An aspartate in a loop, just past a proline and an isoleucine, marks this site on a Rap1a/Tai family immunity protein from Proteus. The binder is an antibody Fv. All structures and effects on binding here come from computation, not experiment.

Target: MKKIIFLILLTISPSAFSSAYTAGEIKRFAIASNKAYTKGELSNKELMEASIFQGYVAGIYDSGEGIYYCPPIDATLVTLNKGVIKYILNNRVPDSSSGMSLVVKSLMSAFPCGR

Starting design: VH: QVQLVQSGAEVKKPGSSVKVSCKASGYTSTGYILHWVRQAPGQGLEWIGYIIPPFGILEYNQKFKDKATITADESTNTAYMELSSLRSEDTAVYYCARVIGTKAYWGQGTLVTVSS VL: DIQMTQSPSTLSASVGDRVTITCSASSSVTNLHWYQQKPGKAPKLLIYTVSNLASGVPARFSGSGSGTEFTLTISSLQPDDFATYYCHQTTSTPFTFGQGTKVEVK

This is the structural model for those sequences.
């Protein structure tokens, strides 16, 4: 019997997502971040996830502020994080979708730039 | 422009409560933070707390968390602050302020006088 | 809590003078604002986020600083500028004001 040679293709699913995290991952990080704000005791993993969430939101905020969303000058990073968490918990999106898009939509929904 | 109009001055006895209103008029605004700030006679400004209606977020200065209750009615563009268990040191002018983008709009202030 | 300390508490000046008010924070702040208040009136935003002029504020007002040290400058004092000035941080809650600097006629 002849041996069948399987050609192994580099089939890493390239960039079905244009962001570093999926919406599912961002939801998990948001849950950890929410636990911190509601005075829950966090594991080391949850502390890391909450920190990732905060940094991710901050980075997206800085890149689009004044262009896509216009928060008041007295909005804090804590305020923005809490707002994004509430949006995520109140809105259903597919876990495979972009985490970046989820955060951007949250900020645009809350603080649209004027006309 | 946005204009904030507060309810009139109040004279209250110790132990009672008061509810100050802050009504916004002008154009419709969707993204703002609304603050309450007090100023005791001859004193500086002190932040009480804020409400962020787009997120449904409400935060207080811990000093006032058992004194002040902030609410908002979006259907009437009116915010409220209730002060409970009033004491003479609660005598102050109370301001509402709405911050939208790079602009801050302040109410005219409401004097609350607590005297026995 | 981030404490804001202004200097001086009171400043006597004449029209045309250069006025400098300083604000010191007990820890680092980024969202630092300046307000002007006249007797019987609500505060008015002058400078937001350290150095940006609010709408309708004259160019003689400027703000600078970073970290824990901030300055409000009036390059040539006008009659309308006699008022009390407050620095205000919105970097972390509770938001706090400086104790105020009264600029009065010399």
């Amino acid at each position: 019997m002849k041996k069948i040679i399987f050609l192994i293709l580099l089939t890493i699913s390239p960039s079905a997502f244009s962001s570093a995290y999926t919406a599912g991952e961002i939801k998990r990080f948001a849950i950890a971040s929410n636990k911190a704000y509601t005075k829950g005791e966090l594991s080391n993993k949850e502390l890391m996830e909450a920190s990732i969430f905060q940094g991710y939101v901050a980075g997206i905020y800085d890149s689009g502020e004044g262009i896509y969303y216009c928060p008041p000058i007295d909005a804090t990073l804590v305020t923005l994080n809490k707002g994004v968490i509430k949006y995520i918990l109140n809105n259903r999106v597919p876990d495979s979708s972009s985490g970046m898009s989820l955060v951007v939509k949250s900020l645009m929904s809350a603080f649209p730039c004027g006309r | 422009q946005v204009q904030l109009v507060q309810s009139g001055a109040e004279v209250k006895k110790p132990g009672s409560s008061v509810k100050v209103s802050c009504k916004a008029s002008g154009y419709t605004s969707t993204g703002y933070i609304l603050h309450w700030v007090r100023q005791a006679p001859g004193q500086g400004l002190e932040w009480i707390g804020y409400i962020i209606p787009p997120f449904g977020i409400l935060e207080y200065n811990q000093k006032f968390k058992d004194k002040a209750t902030i609410t908002a009615d979006e259907s009437t563009n009116t915010a409220y602050m209730e002060l409970s268990s009033l004491r003479s040191e609660d005598t102050a002018v109370y301001y509402c302020a709405r911050v939208i983008g790079t602009k801050a709009y302040w109410g005219q202030g409401t004097l609350v006088t607590v005297s026995s | 809590d981030i404490q804001m300390t202004q200097s001086p508490s009171t400043l006597s000046a004449s029209v045309g003078d250069r006025v400098t008010i300083t604000c010191s924070a007990s820890s680092s702040v980024t969202n630092l604002h300046w307000y002007q208040q006249k007797p019987g009136k609500a505060p008015k935003l002058l400078i937001y986020t350290v150095s940006n002029l609010a709408s309708g504020v004259p160019a003689r007002f400027s703000g600078s600083g970073s970290g824990t040290e901030f300055t409000l400058t009036i390059s040539s004092l006008q009659p309308d500028d006699f008022a009390t000035y407050y620095c205000h941080q919105t970097t972390s809650t509770p938001f706090t004001f400086g104790q105020g600097t009264k600029v009065e006629v010399k």

Binder residues are labelled HC (heavy chain) or LC (light chain), and unlabelled residues belong to the target. Numbering is sequential along each chain.

At the start, that aspartate, Asp74, hydrogen-bonds to HC His35 and lies against HC Ile33, HC Val99 and LC Thr90. Its neighbour Ile73 meets CDR-H3 and the light chain, while CDR-H2 covers a helical surface that includes Thr79, Gly83, Ala110 and Phe111. Each trial modifies the working design, meaning the best so far, and is compared with it.

Given HC G31A, HC V99L and LC F95Y in trial 1, binding is expected to be greatly diminished. Originally HC Gly31 grazes the target, HC Val99 rests on Pro72 and Asp74, and LC Phe95 meets Thr76. Every replacement is larger, so crowding is plausible, but the variant has no reliable pose to confirm it. The starting design stays.

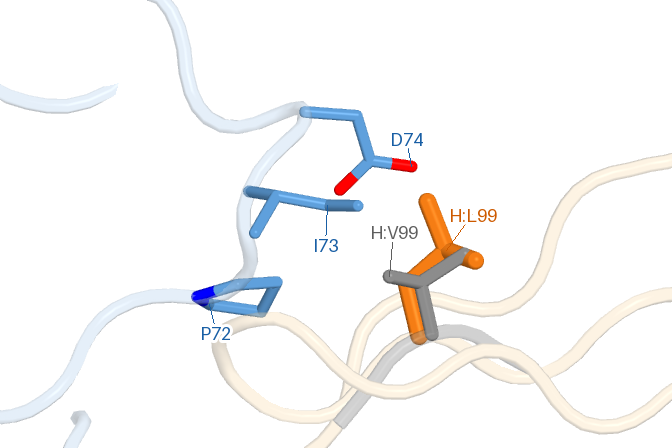
HC V99L is laid onto the earlier pose near Pro72, Ile73 and Asp74, with the old side chain gray, the new one orange and target residues blue. In every panel, a dashed line is a polar contact in that particular model; some don't hold up in repeat predictions, and the text doesn't count them.

In trial 2, the HC P54V and HC F55W variant shows far better predicted binding. In CDR-H2, the valine keeps proline's contact with Ala110. The tryptophan keeps phenylalanine's contacts with Gly83, Ala110 and Phe111 and also reaches Thr79 and Leu80. Because Gly83 has no side chain, it may leave a hollow that the broader ring fills well, although the substitutions are not tested separately. Both enter the working design.

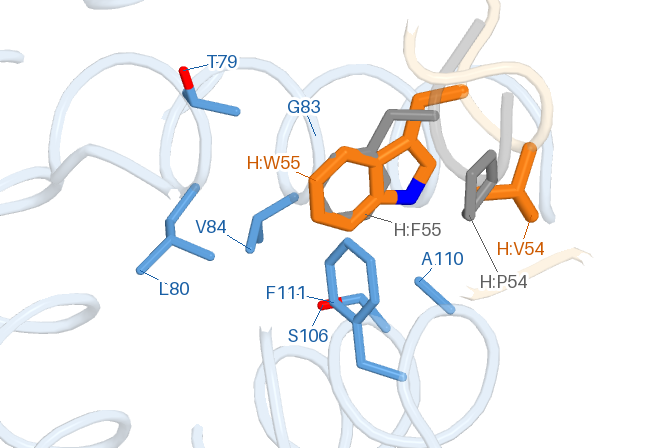
HC F55W and HC P54V are shown with Thr79, Leu80, Gly83, Ala110 and Phe111.

Trial 3 evaluates HC V54E with HC W55L, a pair that hurts predicted binding badly. The glutamate gives up Ala110 and finds no lasting partner. The leucine loses Thr79 and Leu80, though its backbone hydrogen-bonds to Lys86, and LC Asn31 gains a bond to the Ala75 backbone. The lost nonpolar contact probably outweighs these gains, and neither substitution is kept.

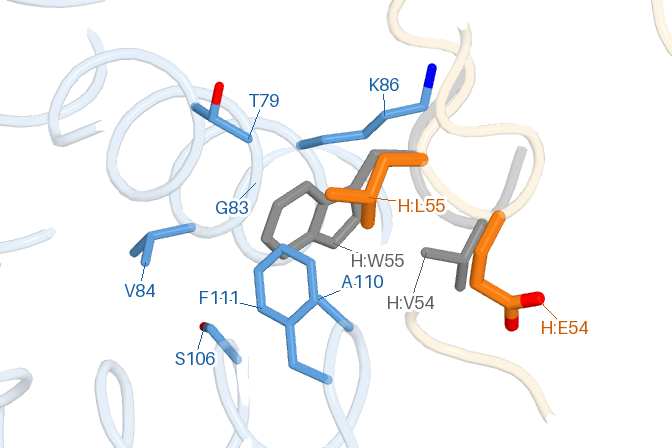
HC W55L and HC V54E are shown with Thr79, Gly83, Lys86, Ala110 and Phe111.

Carrying HC W55R and HC V99T in trial 4, the binder forms a much weaker modelled interaction than the working design. The arginine retains Ala110 and hydrogen-bonds to the backbones of Gly83 and Ser106, but loses Thr79, Leu80 and Phe111. The threonine exchanges contact with Pro72 for a hydrogen bond to Asp74. A flexible, charged side chain seems a poor stand-in for the ring, though this trial alone cannot divide the blame. The pair is dropped.

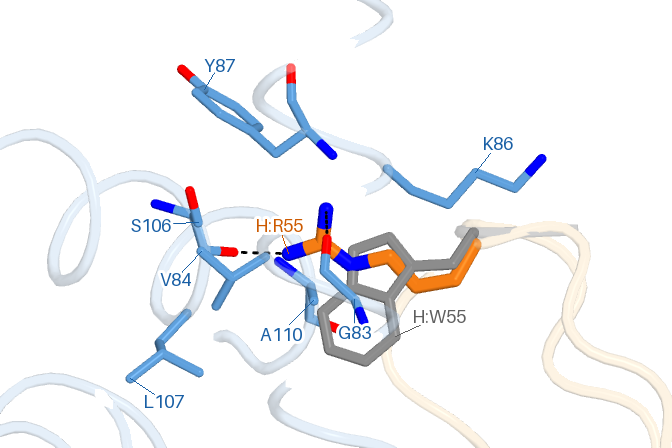
HC W55R is shown with Gly83, Lys86, Ser106 and Ala110.

With HC I52L, HC V99T and HC T102V in trial 5, the model expects improved binding. HC Leu52 settles against Phe111, which the isoleucine only brushes in the working design. In CDR-H3, HC Thr99 again trades Pro72 for a hydrogen bond to Asp74, and HC Val102 keeps the contact with Ile73. Elsewhere, LC Phe95 gains Asp74 and HC Trp55 loses Thr79.

Valine and threonine are similar in shape, so the CDR-H3 swaps add a hydroxyl beside a carboxylate and remove one beside a hydrocarbon with little change in bulk. That matching may explain the gain, as may the leucine's fit. All three are carried forward.

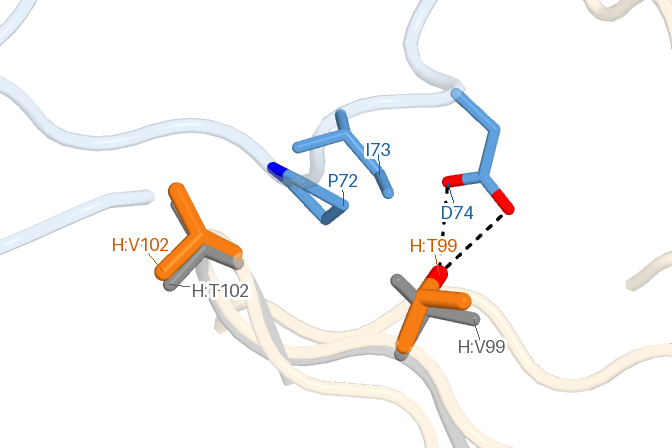
HC V99T and HC T102V are shown with Pro72, Ile73 and Asp74.

The trial 6 variant, with HC Y50K, HC G56E and LC N31I, shows far poorer predicted binding. In the working design, HC Tyr50 hydrogen-bonds to Thr79, HC Gly56 is just within reach of Lys86, and LC Asn31 skims Ile73 and Ala75. Losing the tyrosine's bond could matter, but no dependable complex emerges, and the variant is set aside.

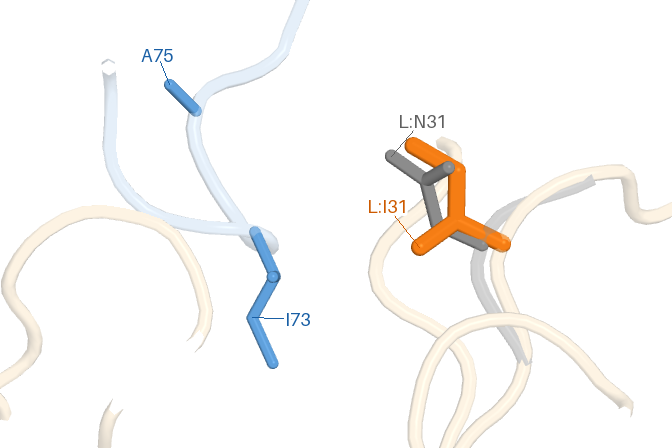
LC N31I is laid onto the earlier pose beside Ile73 and Ala75.

Trial 7 tests HC W55Y, HC T99Y and HC G101I, which together sharply reduce computed binding. They shrink the ring over Leu80 and Gly83, put a bulky ring in place of Asp74's small partner, and add a branched side chain where the binder's backbone bonds to that of Ile73. Any of these might disturb the fit, and the new pose is too uncertain to say which. None is retained.

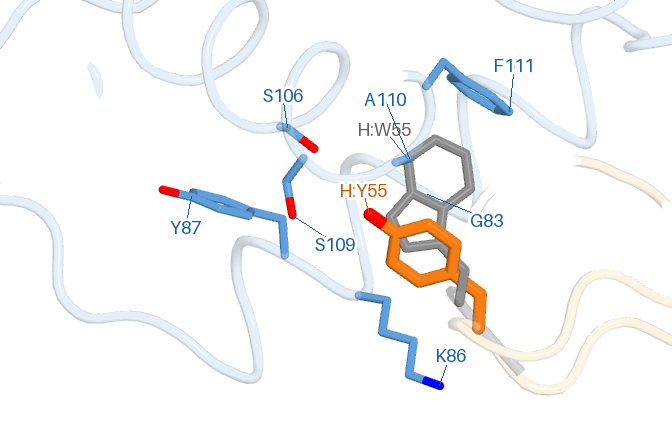
HC W55Y is shown with Gly83, Lys86, Ala110 and Phe111.

Carrying HC L52M and HC T99N in trial 8, the binder is predicted to hold the target far more weakly. The substitutions look mild, since methionine keeps Phe111's partner nonpolar and asparagine could still donate a hydrogen bond to Asp74. Yet the binder cannot be placed reliably, which hints that shape matters as well as chemical class at one or both positions. The working design stands.

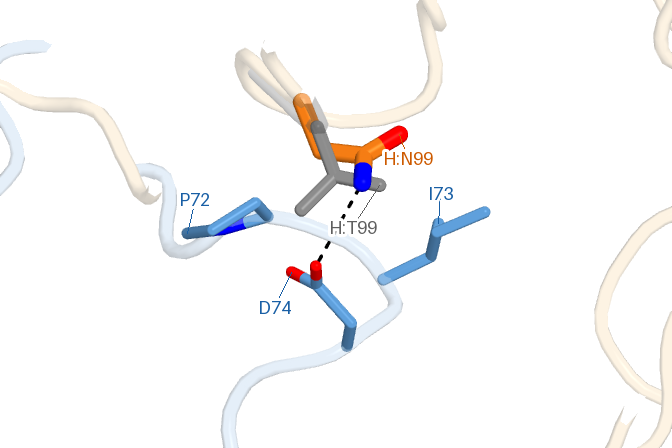
HC T99N is shown with Pro72, Ile73 and Asp74.

Given HC I57S, LC N31V and LC T91K in trial 9, expected binding falls steeply. HC Ile57 lies against Thr79 and Lys82, whereas the serine hardly reaches Lys82, and the salt bridge from HC Glu59 to that lysine disappears. The isoleucine may steady the lysine's long side chain for charge pairing. Both LC positions make only marginal contact before and after. All three substitutions are discarded.

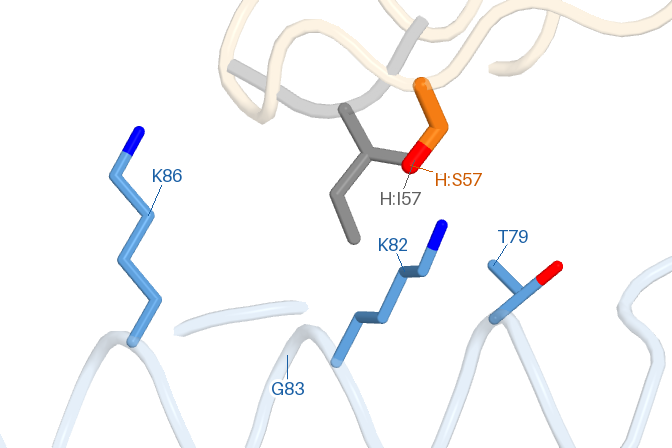
HC I57S is shown with Thr79, Lys82, Gly83 and Lys86.

In trial 10, the HC H35N, HC W55Q and HC I57E variant shows much poorer modelled binding. It replaces a histidine bonded to Asp74 and puts polar groups where tryptophan and isoleucine cover the helical surface. Both parts of the interface may suffer, but without a trustworthy pose that remains an inference. Nothing carries forward.

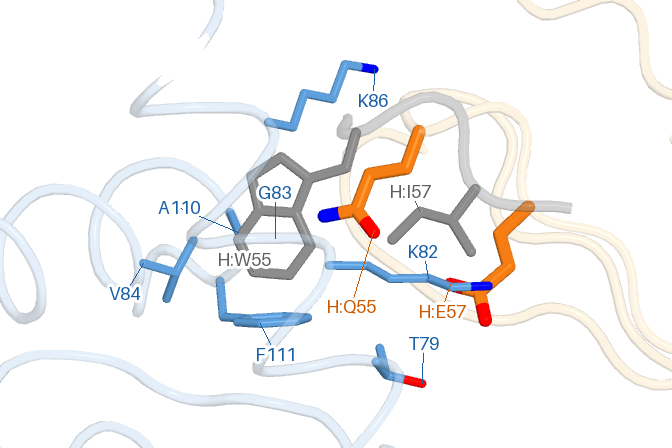
HC W55Q and HC I57E are shown with Thr79, Lys82, Gly83, Ala110 and Phe111.

Trial 11 evaluates HC G31L and LC T90H, which hurt predicted binding severely. The binder adopts a different pose. HC Leu31 lies on Ile67 and Tyr68, whereas the glycine grazes Pro72, Ala110 and Phe111. LC His90 only brushes Pro112, whereas the threonine sits against Asp74. The larger side chains may not fit the original arrangement, and the variant is dropped.

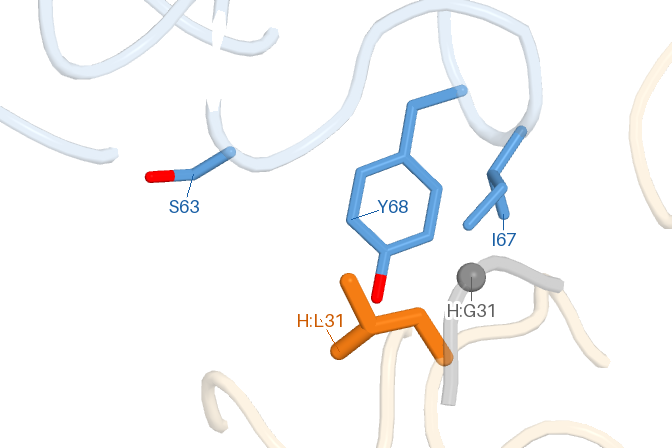
HC G31L is shown with Ser63, Ile67 and Tyr68, with the old binder laid onto the new pose.

With HC T30I, HC E59I and LC N31Y in trial 12, the computed interaction is far weaker than the working design's. HC Thr30 and LC Asn31 make only glancing contacts, but HC Glu59 forms the salt bridge to Lys82, which isoleucine cannot. That loss is a plausible cause, though the variant's own contacts are unresolved. It is not kept.

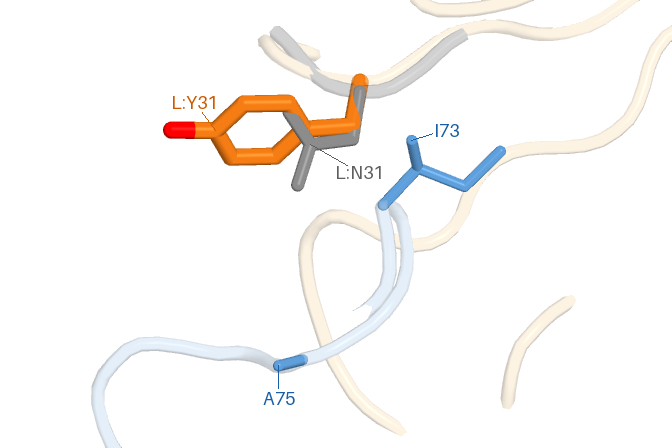
LC N31Y is laid onto the earlier pose beside Ile73 and Ala75.

Given HC G31M, HC L52K and LC Y48W in trial 13, the model expects greatly diminished binding. These add bulk at a CDR-H1 glycine, put a charge on the residue facing Phe111, and enlarge a framework ring resting on Ile73. Crowding or the cost of burying a charge could be responsible, but there is no credible pose to inspect. The working design is unchanged.

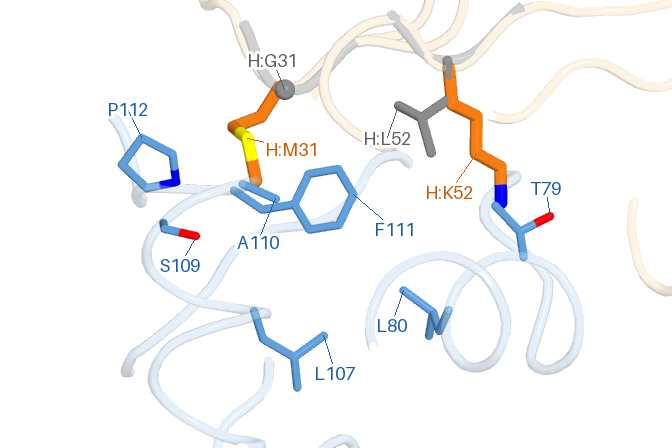
HC G31M and HC L52K are laid onto the earlier pose near Thr79, Leu80, Ala110 and Phe111.

In trial 14, the HC G56V and HC G101Y variant shows better predicted binding. HC Tyr101 preserves the glycine's backbone-to-backbone hydrogen bond with Ile73, while also lying against Gly66 and Cys70 and hydrogen-bonding to Glu65. Tyrosine plausibly suits this loop because it offers both a flat face and a hydroxyl. HC Val56 turns a faint contact with Lys86 into a hydrogen bond from its own backbone. Either could drive the gain, and both join the working design.

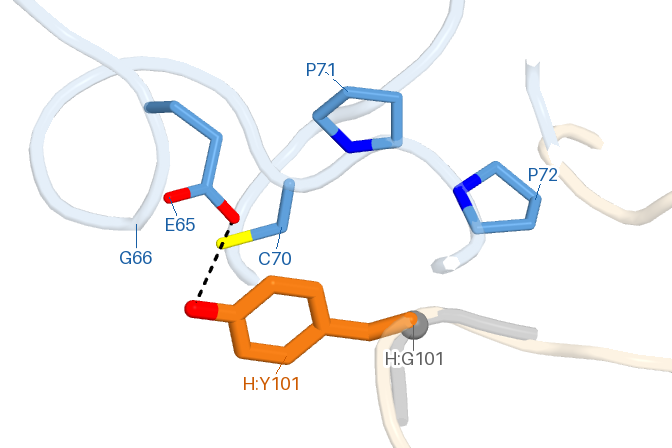
HC G101Y is shown with Glu65, Gly66, Cys70, Pro71 and Pro72.

Trial 15 assesses HC V54R and HC Y101R, which greatly reduce modelled binding. HC Arg54 keeps Ala110 and bonds to the Ser109 backbone. HC Arg101 keeps Cys70 and Ile73, forms a salt bridge with Glu65 and bonds to the Pro71 backbone, but leaves Gly66. Meanwhile HC Ile33 loses Asp74, and HC Trp55 exchanges Leu80 for Leu107. The new polar bonds may not repay the disturbed packing and the cost of stripping water from arginine. Neither substitution stays.

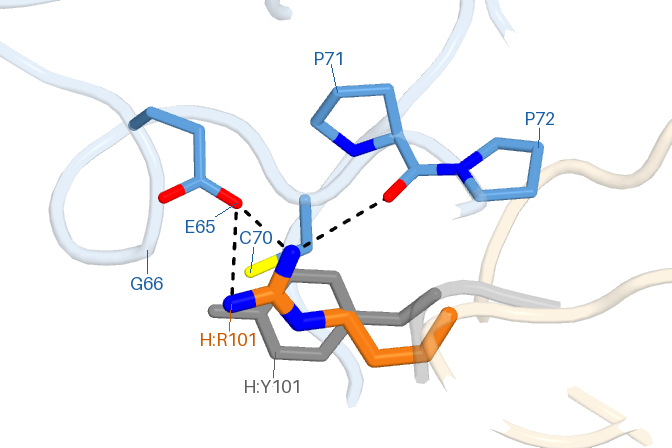
HC Y101R is shown with Glu65, Gly66, Cys70 and Pro71.

Carrying HC Y27R and LC N31V in trial 16, the binder forms a far weaker predicted interaction. In the working design, LC Asn31 now hydrogen-bonds to the Ile73 backbone, which a valine side chain cannot do. HC Tyr27 lightly touches Arg115, where an arginine might be repelled. No reliable pose supports either explanation, and the pair is discarded.

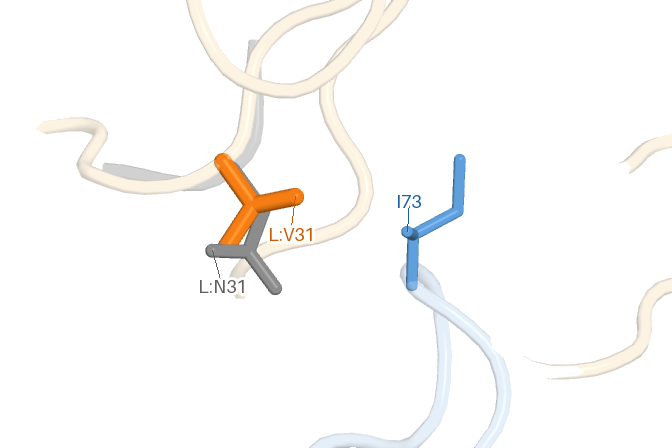
LC N31V is laid onto the earlier pose beside Ile73.

The best design overall comes from trial 14 and is predicted to bind far better than the start, with a confidently modelled interface. It carries HC I52L, P54V, F55W, G56V, V99T, G101Y and T102V, and its LC is unchanged.

Final design: VH: QVQLVQSGAEVKKPGSSVKVSCKASGYTSTGYILHWVRQAPGQGLEWIGYILPVWVILEYNQKFKDKATITADESTNTAYMELSSLRSEDTAVYYCARTIYVKAYWGQGTLVTVSS VL: DIQMTQSPSTLSASVGDRVTITCSASSSVTNLHWYQQKPGKAPKLLIYTVSNLASGVPARFSGSGSGTEFTLTISSLQPDDFATYYCHQTTSTPFTFGQGTKVEVK

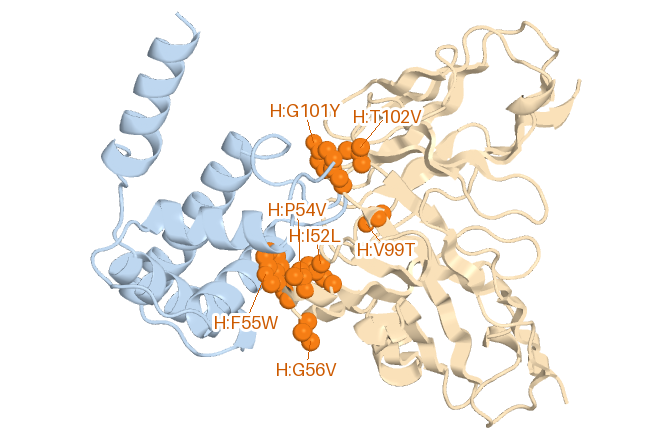
The final complex is shown with the target pale blue, the binder pale orange and the side chains that differ from the start as orange spheres.

At the target's loop, the predictions favor hydrogen-bond donors for Asp74, namely HC His35 and a compact HC Thr99, surrounded by HC Ile33, LC Thr90 and LC Phe95. Ile73 takes nonpolar or ring contacts from HC Val102, LC His33 and LC Tyr48, and its backbone bonds to LC Asn31 and HC Tyr101, whose side chain extends to Glu65.

On the helical surface, they favor a broad aromatic ring at HC Trp55, flanked by aliphatic HC Leu52, HC Val54 and HC Ile57. Polar links complete the patch: HC Tyr50 to Thr79, HC Glu59 to Lys82, and the backbones of HC Trp55 and HC Val56 to Lys86.

The predictions disfavor replacing the tryptophan, making its aliphatic neighbours polar or charged, enlarging HC Gly31 or HC Thr99, and giving up LC Asn31 or the Lys82 salt bridge. Because every substitution is tested alongside others, these cautions are patterns across variants, and no single change is shown to be the cause.